# Reading a nanobody interface on a lactose-specific IIa component

The target is the lactose-specific IIa component of a Peptoniphilaceae PTS system: MDEIEKEYELAFNIIVLAGESRSLSNESMDATENFDFESSENLIKKAQEQFYECHKLHAELLTNEANGDKYDVNIIMVHAQDHLTLATMAIDNAKRLLKLYKKLKKMEGGK

The starting binder is a nanobody, numbered sequentially along its chain: QVQLQESGGGLVQAGGSLRLSCAASGNISKYDSMGWYRQAPGKEREFVAAIYPGGITYYADSVKGRFTISRDNAKNTVYLQMNSLKPEDTAVYYCASLVRGYWGQGTQVTVSS

The site is largely helical. The binder's CDR2 lies against target F51, Y52, H55, H58, T88 and I91, while its CDR3 meets target L62 and its framework reaches target A59, T63, A66 and N67. All structures and effects here are computed predictions about the interface, and none is measured.

Each trial mutates the parent sequence, meaning the best binder so far.

## CDR2 and its neighboring loops

By your best estimate, do P to H at position 53, Y to D at 58 and L to T at 98 strengthen, weaken or preserve binding? They weaken it, by this estimate. In the parent sequence, binder Y58 rests against target F51, Y52 and H55, while binder P53 meets target T88 and binder L98 meets target L62. The variant has no reliable pose, but polar replacements plausibly suit these surfaces poorly.

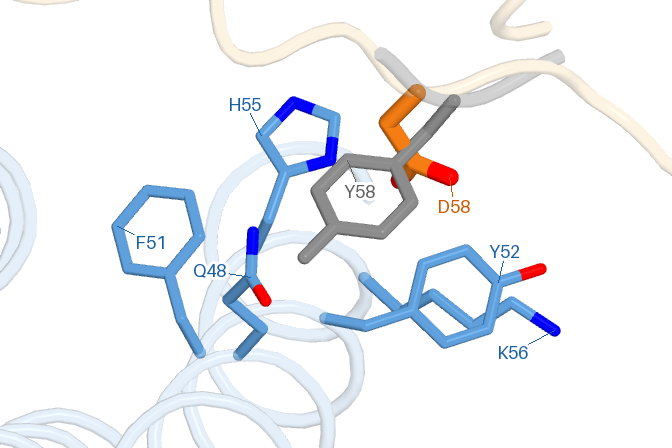
Y to D at position 58 near target F51, Y52 and H55, with the old side chain gray, the new one orange and target residues blue. The close-ups each come from a single predicted structure, whose polar contacts are dashed; a bond that most other predictions lack is treated as absent in the text.

What is the likely effect of Y to F at position 31, I to R at 56 and Y to N at 58? Likely a loss in binding. The variant cannot be placed with confidence. Losing the ring at 58, or binder I56's nonpolar contact with target I91, may be responsible.

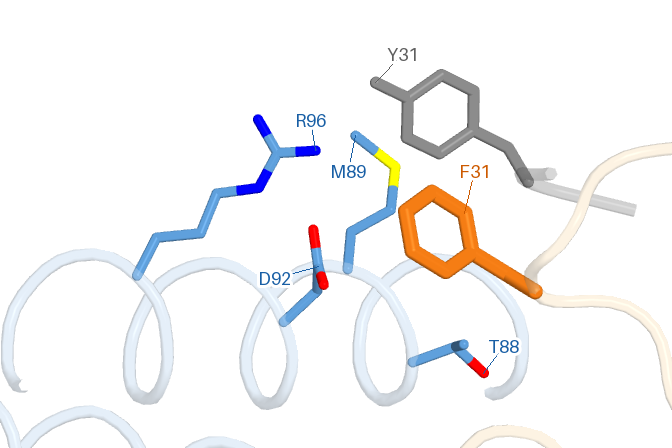
Y to F at position 31, near target M89, D92 and R96.

Are I to S at position 56, Y to N at 58 and L to R at 98 likely to harm binding? No, they are likely neutral, and the parent sequence stays. However, the binder sits differently: its S56 touches target F35, while its N58 hydrogen-bonds to target E108 and its R98 forms a salt bridge there. That says little about what the original site tolerates.

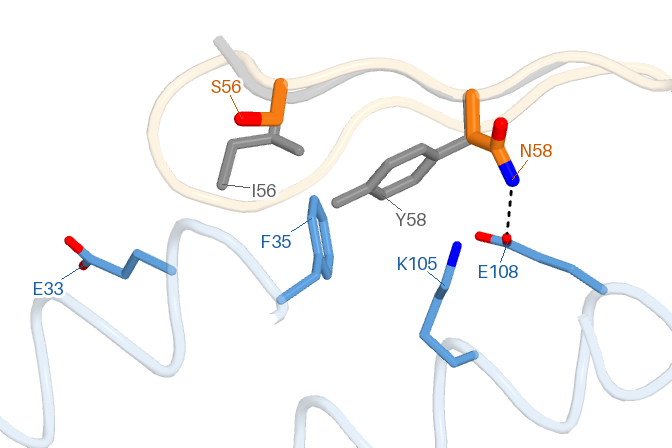
Y to N at position 58 and I to S at 56 near target F35 and E108, with the old binder laid onto the new pose.

Do K to E at position 30, P to V at 53 and Y to N at 58 strengthen the binder's hold? No, predicted binding gets weaker. Reversing binder K30's charge should ease repulsion from target R96, but the lost ring at 58 may outweigh that. No dependable pose settles the matter.

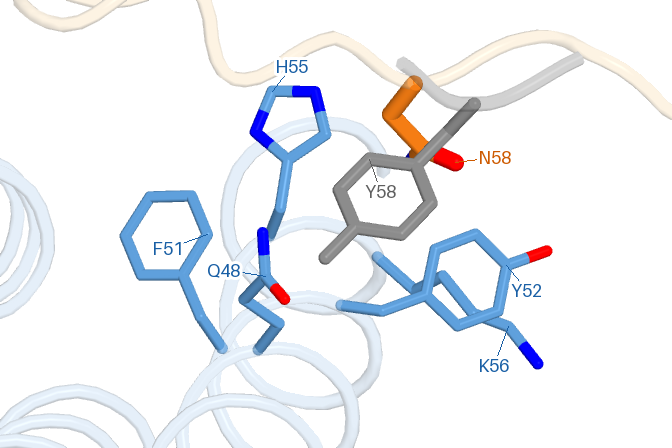
Y to N at position 58, beside target F51, Y52 and H55.

Do K to E at position 30, Y to T at 52 and P to L at 53 make it bind better? No, it is predicted to bind worse, and its placement is uncertain. Binder Y52 lies against target F51 and T88 and hydrogen-bonds to target H55 and H58, a span that threonine is probably too short to cover.

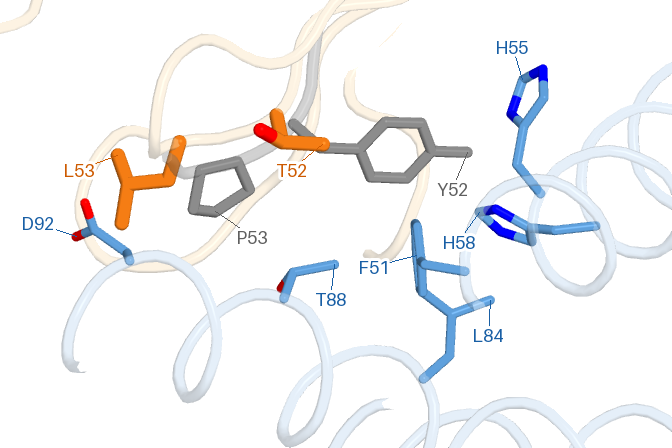
Y to T at position 52 and P to L at 53, laid onto the earlier pose near target H55, H58 and T88.

With A to T at position 50, Y to F at 52 and Y to L at 58, would you expect a stronger or weaker binder? Weaker, as modelled. No clear pose emerges, but both tyrosine hydroxyls are gone, presumably along with their hydrogen bonds to the target's histidines and Y52 backbone.

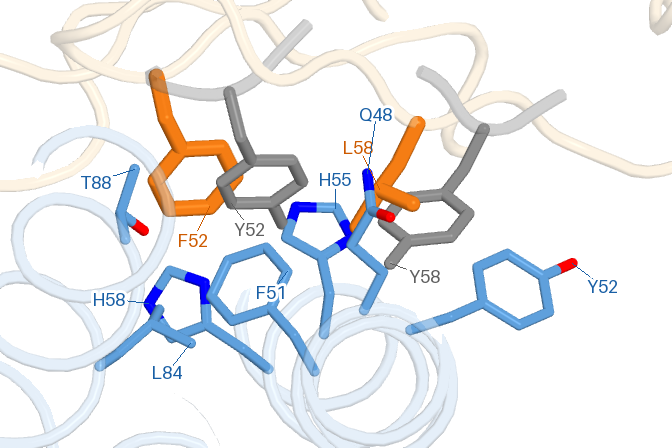
Y to F at position 52 and Y to L at 58, near target F51, Y52, H55 and H58.

## The helical faces around target H58 and T88

Would you estimate that G to Y at position 54, L to M at 98 and V to S at 99 strengthen, weaken or preserve binding? They strengthen it, by this estimate, and this becomes the parent sequence. Binder position 54 trades a backbone hydrogen bond to target K95 for a ring lying across target T88, M89 and D92. Flexible binder M98 keeps the contact with target L62, adds target H58 and A59, and makes a backbone hydrogen bond to that histidine. Binder S99 only grazes the target. Broader packing probably helps, though no mutation can take the credit alone.

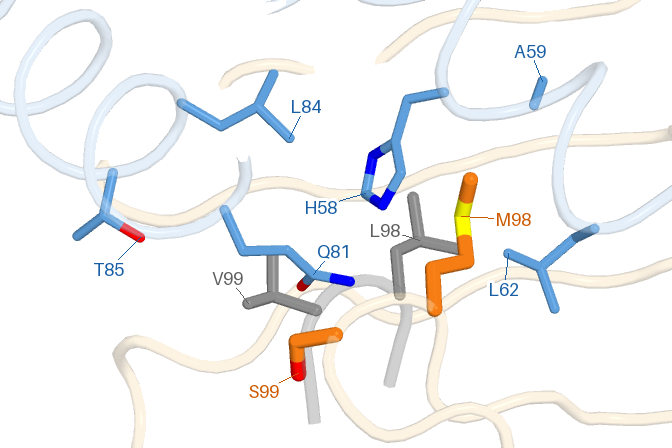
L to M at position 98 and V to S at 99, near target H58, A59, L62 and Q81.

What is likely to follow from Y to N at position 31, P to A at 53 and Y to F at 58? Likely a gain in binding, and all three are carried forward. Binder F58 still meets target F51, Y52 and H55, suggesting that the ring matters more than the lost hydrogen bond. Binder positions 31 and 53 make only glancing contact before and after, so the contacts leave the gain unexplained.

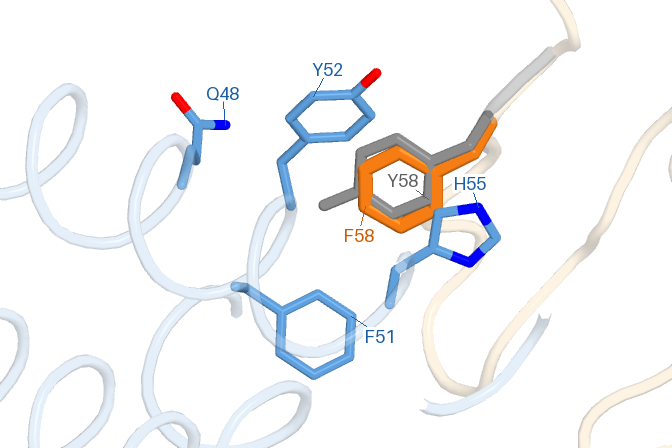
Y to F at position 58, beside target F51, Y52 and H55.

Are Y to A at position 54, F to Y at 58 and M to P at 98 likely to be harmful? Yes, the predicted harm is large, with no trustworthy pose. Alanine lacks the reach of binder Y54, and proline may distort the binder backbone where M98 bonds to target H58.

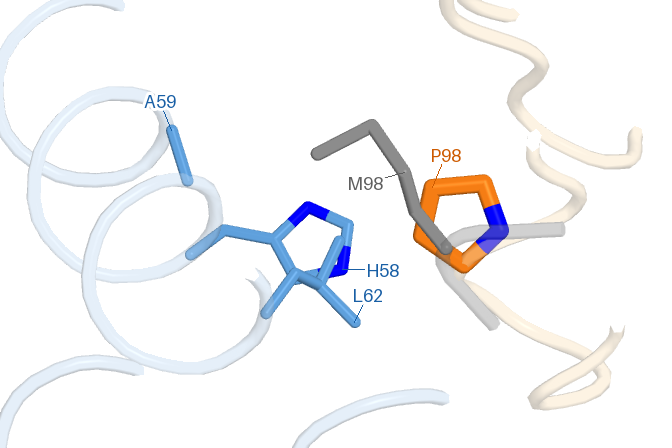
M to P at position 98, near target H58, A59 and L62.

Do Y to L at position 52, I to G at 56 and G to K at 101 tighten the hold? No, computed binding gets far weaker, and the pose is unresolved. Leucine's side chain cannot hydrogen-bond to the target histidines, and glycine offers nothing to replace binder I56 against target F51, T88 and I91. Either loss could contribute.

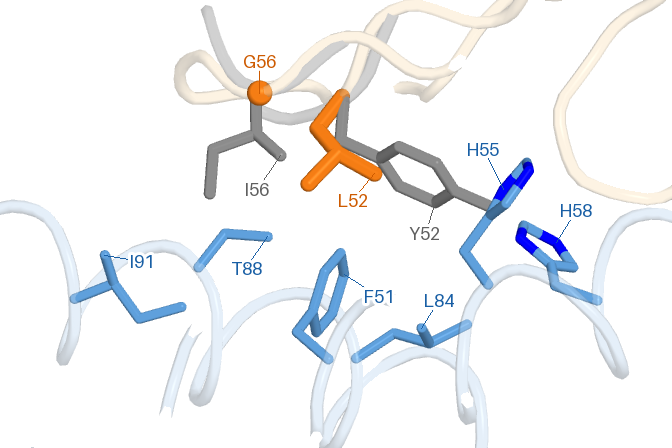
Y to L at position 52 and I to G at 56, laid onto the earlier pose near target F51, H55, H58 and I91.

Is binding better with Y to F at position 52, Y to S at 54 and F to N at 58? No, it is predicted to be much worse. The binder gives up the hydroxyl at 52 and the rings facing target M89 and target Y52. Without a credible pose, these costs remain inferences.

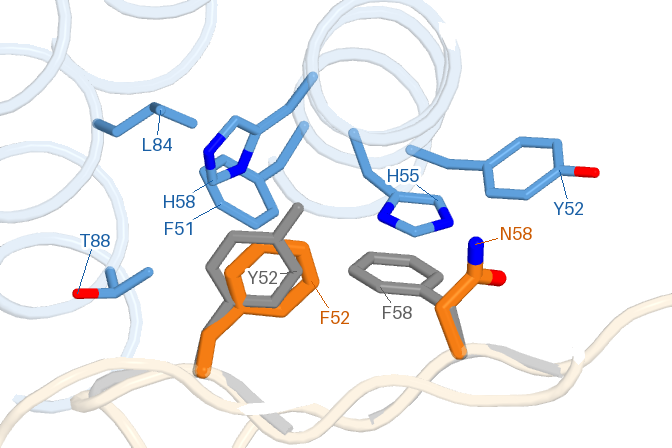
Y to F at position 52 and F to N at 58, laid onto the earlier pose near target F51, Y52, H55 and H58.

Would I to S at position 56, F to N at 58 and S to V at 99 give a stronger or weaker binder? Far weaker, by prediction, with no settled placement. Binder I56 and F58 both lean on target F51, and small polar residues probably cover that aromatic surface poorly.

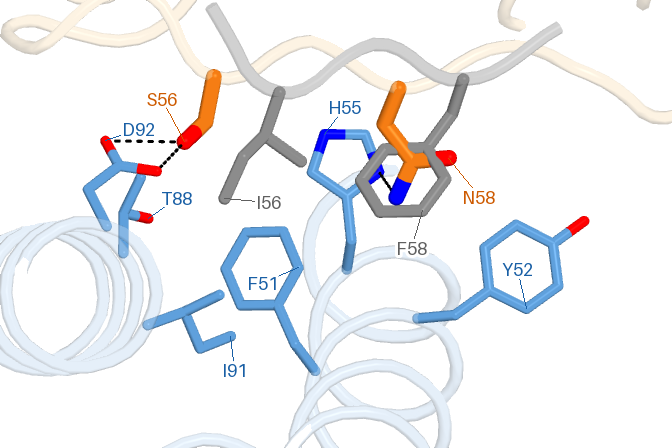
F to N at position 58 and I to S at 56, near target F51, Y52 and I91.

## The loops facing target Q81, T85 and F51

What is your estimate for K to E at position 30, N to F at 31 and A to P at 53? They strengthen binding, by this estimate, and give the new parent sequence. Binder F31 and P53 settle against target T85 and T88 respectively, which their predecessors only brushed, and binder Y52 gains target L84. Nonpolar side chains may suit the threonines' methyl groups. Binder E30, like the lysine before it, makes no lasting contact.

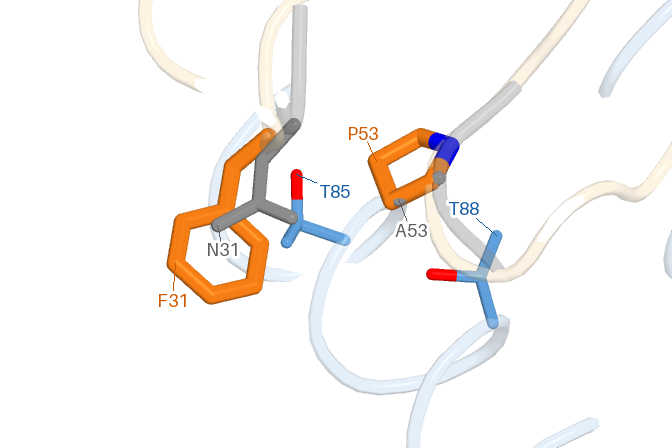
A to P at position 53 and N to F at 31, near target T85 and T88.

What is the likely effect of Y to G at position 54, M to R at 98 and S to V at 99? Likely a large loss in binding. Binder G54 only skims target D92, and binder R98 loses methionine's close packing and the backbone hydrogen bonds to target H58 and Y71. Binder V99 finds target L61 and M77, apparently too little to compensate.

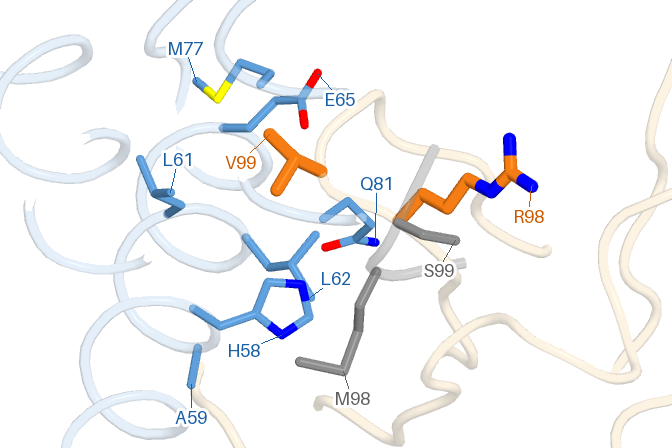
M to R at position 98 and S to V at 99, near target H58, L61, L62 and M77.

Should we expect harm from P to V at position 53, M to P at 98 and S to L at 99? Yes, severe harm is predicted. The parent sequence uses the backbone at 98 and 99 to bond to target H58, Y71 and Q81. Proline, rigid and lacking an amide hydrogen, may upset this, though the new pose is too uncertain to tell.

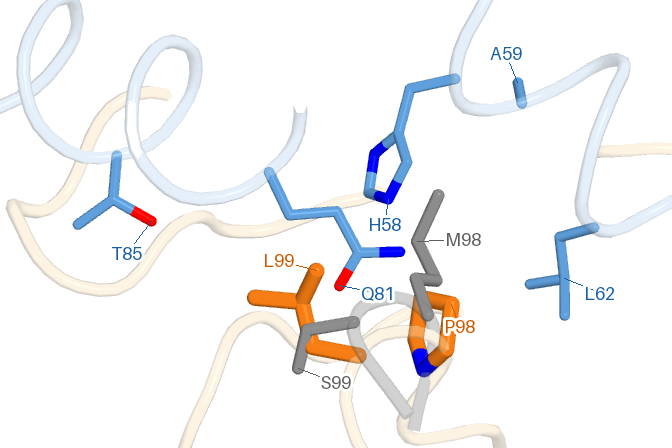
M to P at position 98 and S to L at 99, near target H58, L62 and Q81.

Do I to L at position 56, F to L at 58 and S to Q at 99 strengthen the hold? No, modelled binding gets much weaker. Binder L56 keeps target F51 but loses target T88, while binder L58 keeps the ring's partners. Binder Q99 touches target Q81 without the backbone bond and hydrogen-bonds to target T85 instead. These modest shifts do not readily explain so large a drop.

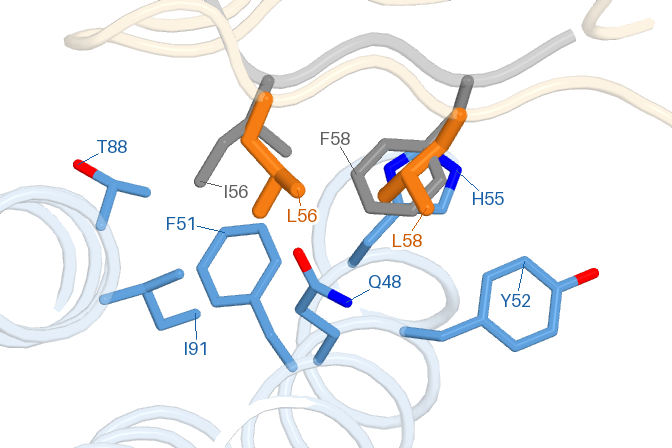
F to L at position 58 and I to L at 56, near target F51, Y52, H55 and T88.

Do Y to A at position 54, F to Y at 58 and S to L at 99 improve binding? No, it is predicted to be far worse. Binder A54 keeps target D92 but loses target T88 and M89, binder L99 loses the backbone bond to target Q81, and binder I56 leaves target F51. Binder Y58 regains its bond to the target Y52 backbone, which seems insufficient to offset them.

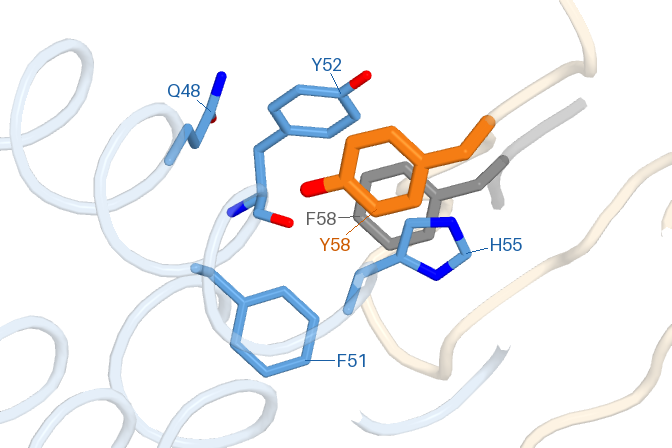
F to Y at position 58, beside target F51, Y52 and H55.

## The whole interface

The best design carries K to E at position 30, Y to F at 31, G to Y at 54, Y to F at 58, L to M at 98 and V to S at 99. It is predicted to bind far better than the start, with moderate confidence in its interface.

Its sequence is: QVQLQESGGGLVQAGGSLRLSCAASGNISEFDSMGWYRQAPGKEREFVAAIYPYGITFYADSVKGRFTISRDNAKNTVYLQMNSLKPEDTAVYYCASMSRGYWGQGTQVTVSS

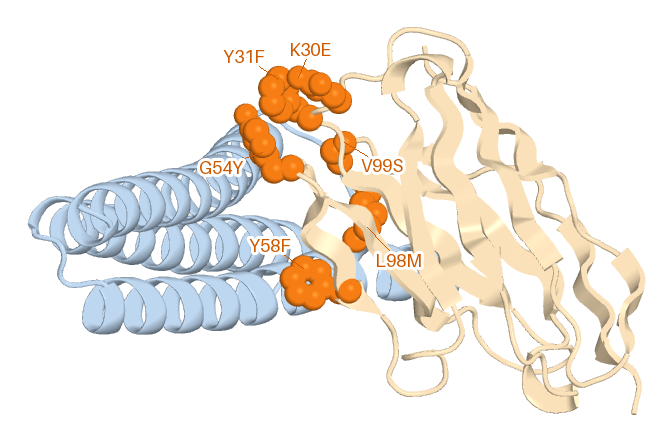
The final complex, with the target pale blue, the binder pale orange and side chains that differ from the start as orange spheres.

What does this target want? Mutations always come in groups here, so each preference is an inference. In CDR2, the predictions favor tyrosine at 52 for target H55 and H58, tyrosine at 54 across target T88, M89 and D92, and isoleucine at 56 with phenylalanine at 58 around target F51. Binder F31 and P53 add nonpolar cover for target T85 and T88.

In CDR3, they favor methionine at 98 against target H58, A59 and L62, and a small serine at 99 beside target Q81. The binder's framework residues Y37, E44, R45, F47 and W103 also carry the interface, though no trial varies them. The predictions disfavor combinations that replace binder Y52, shrink 54, put small polar residues at 56 and 58, or place proline at 98.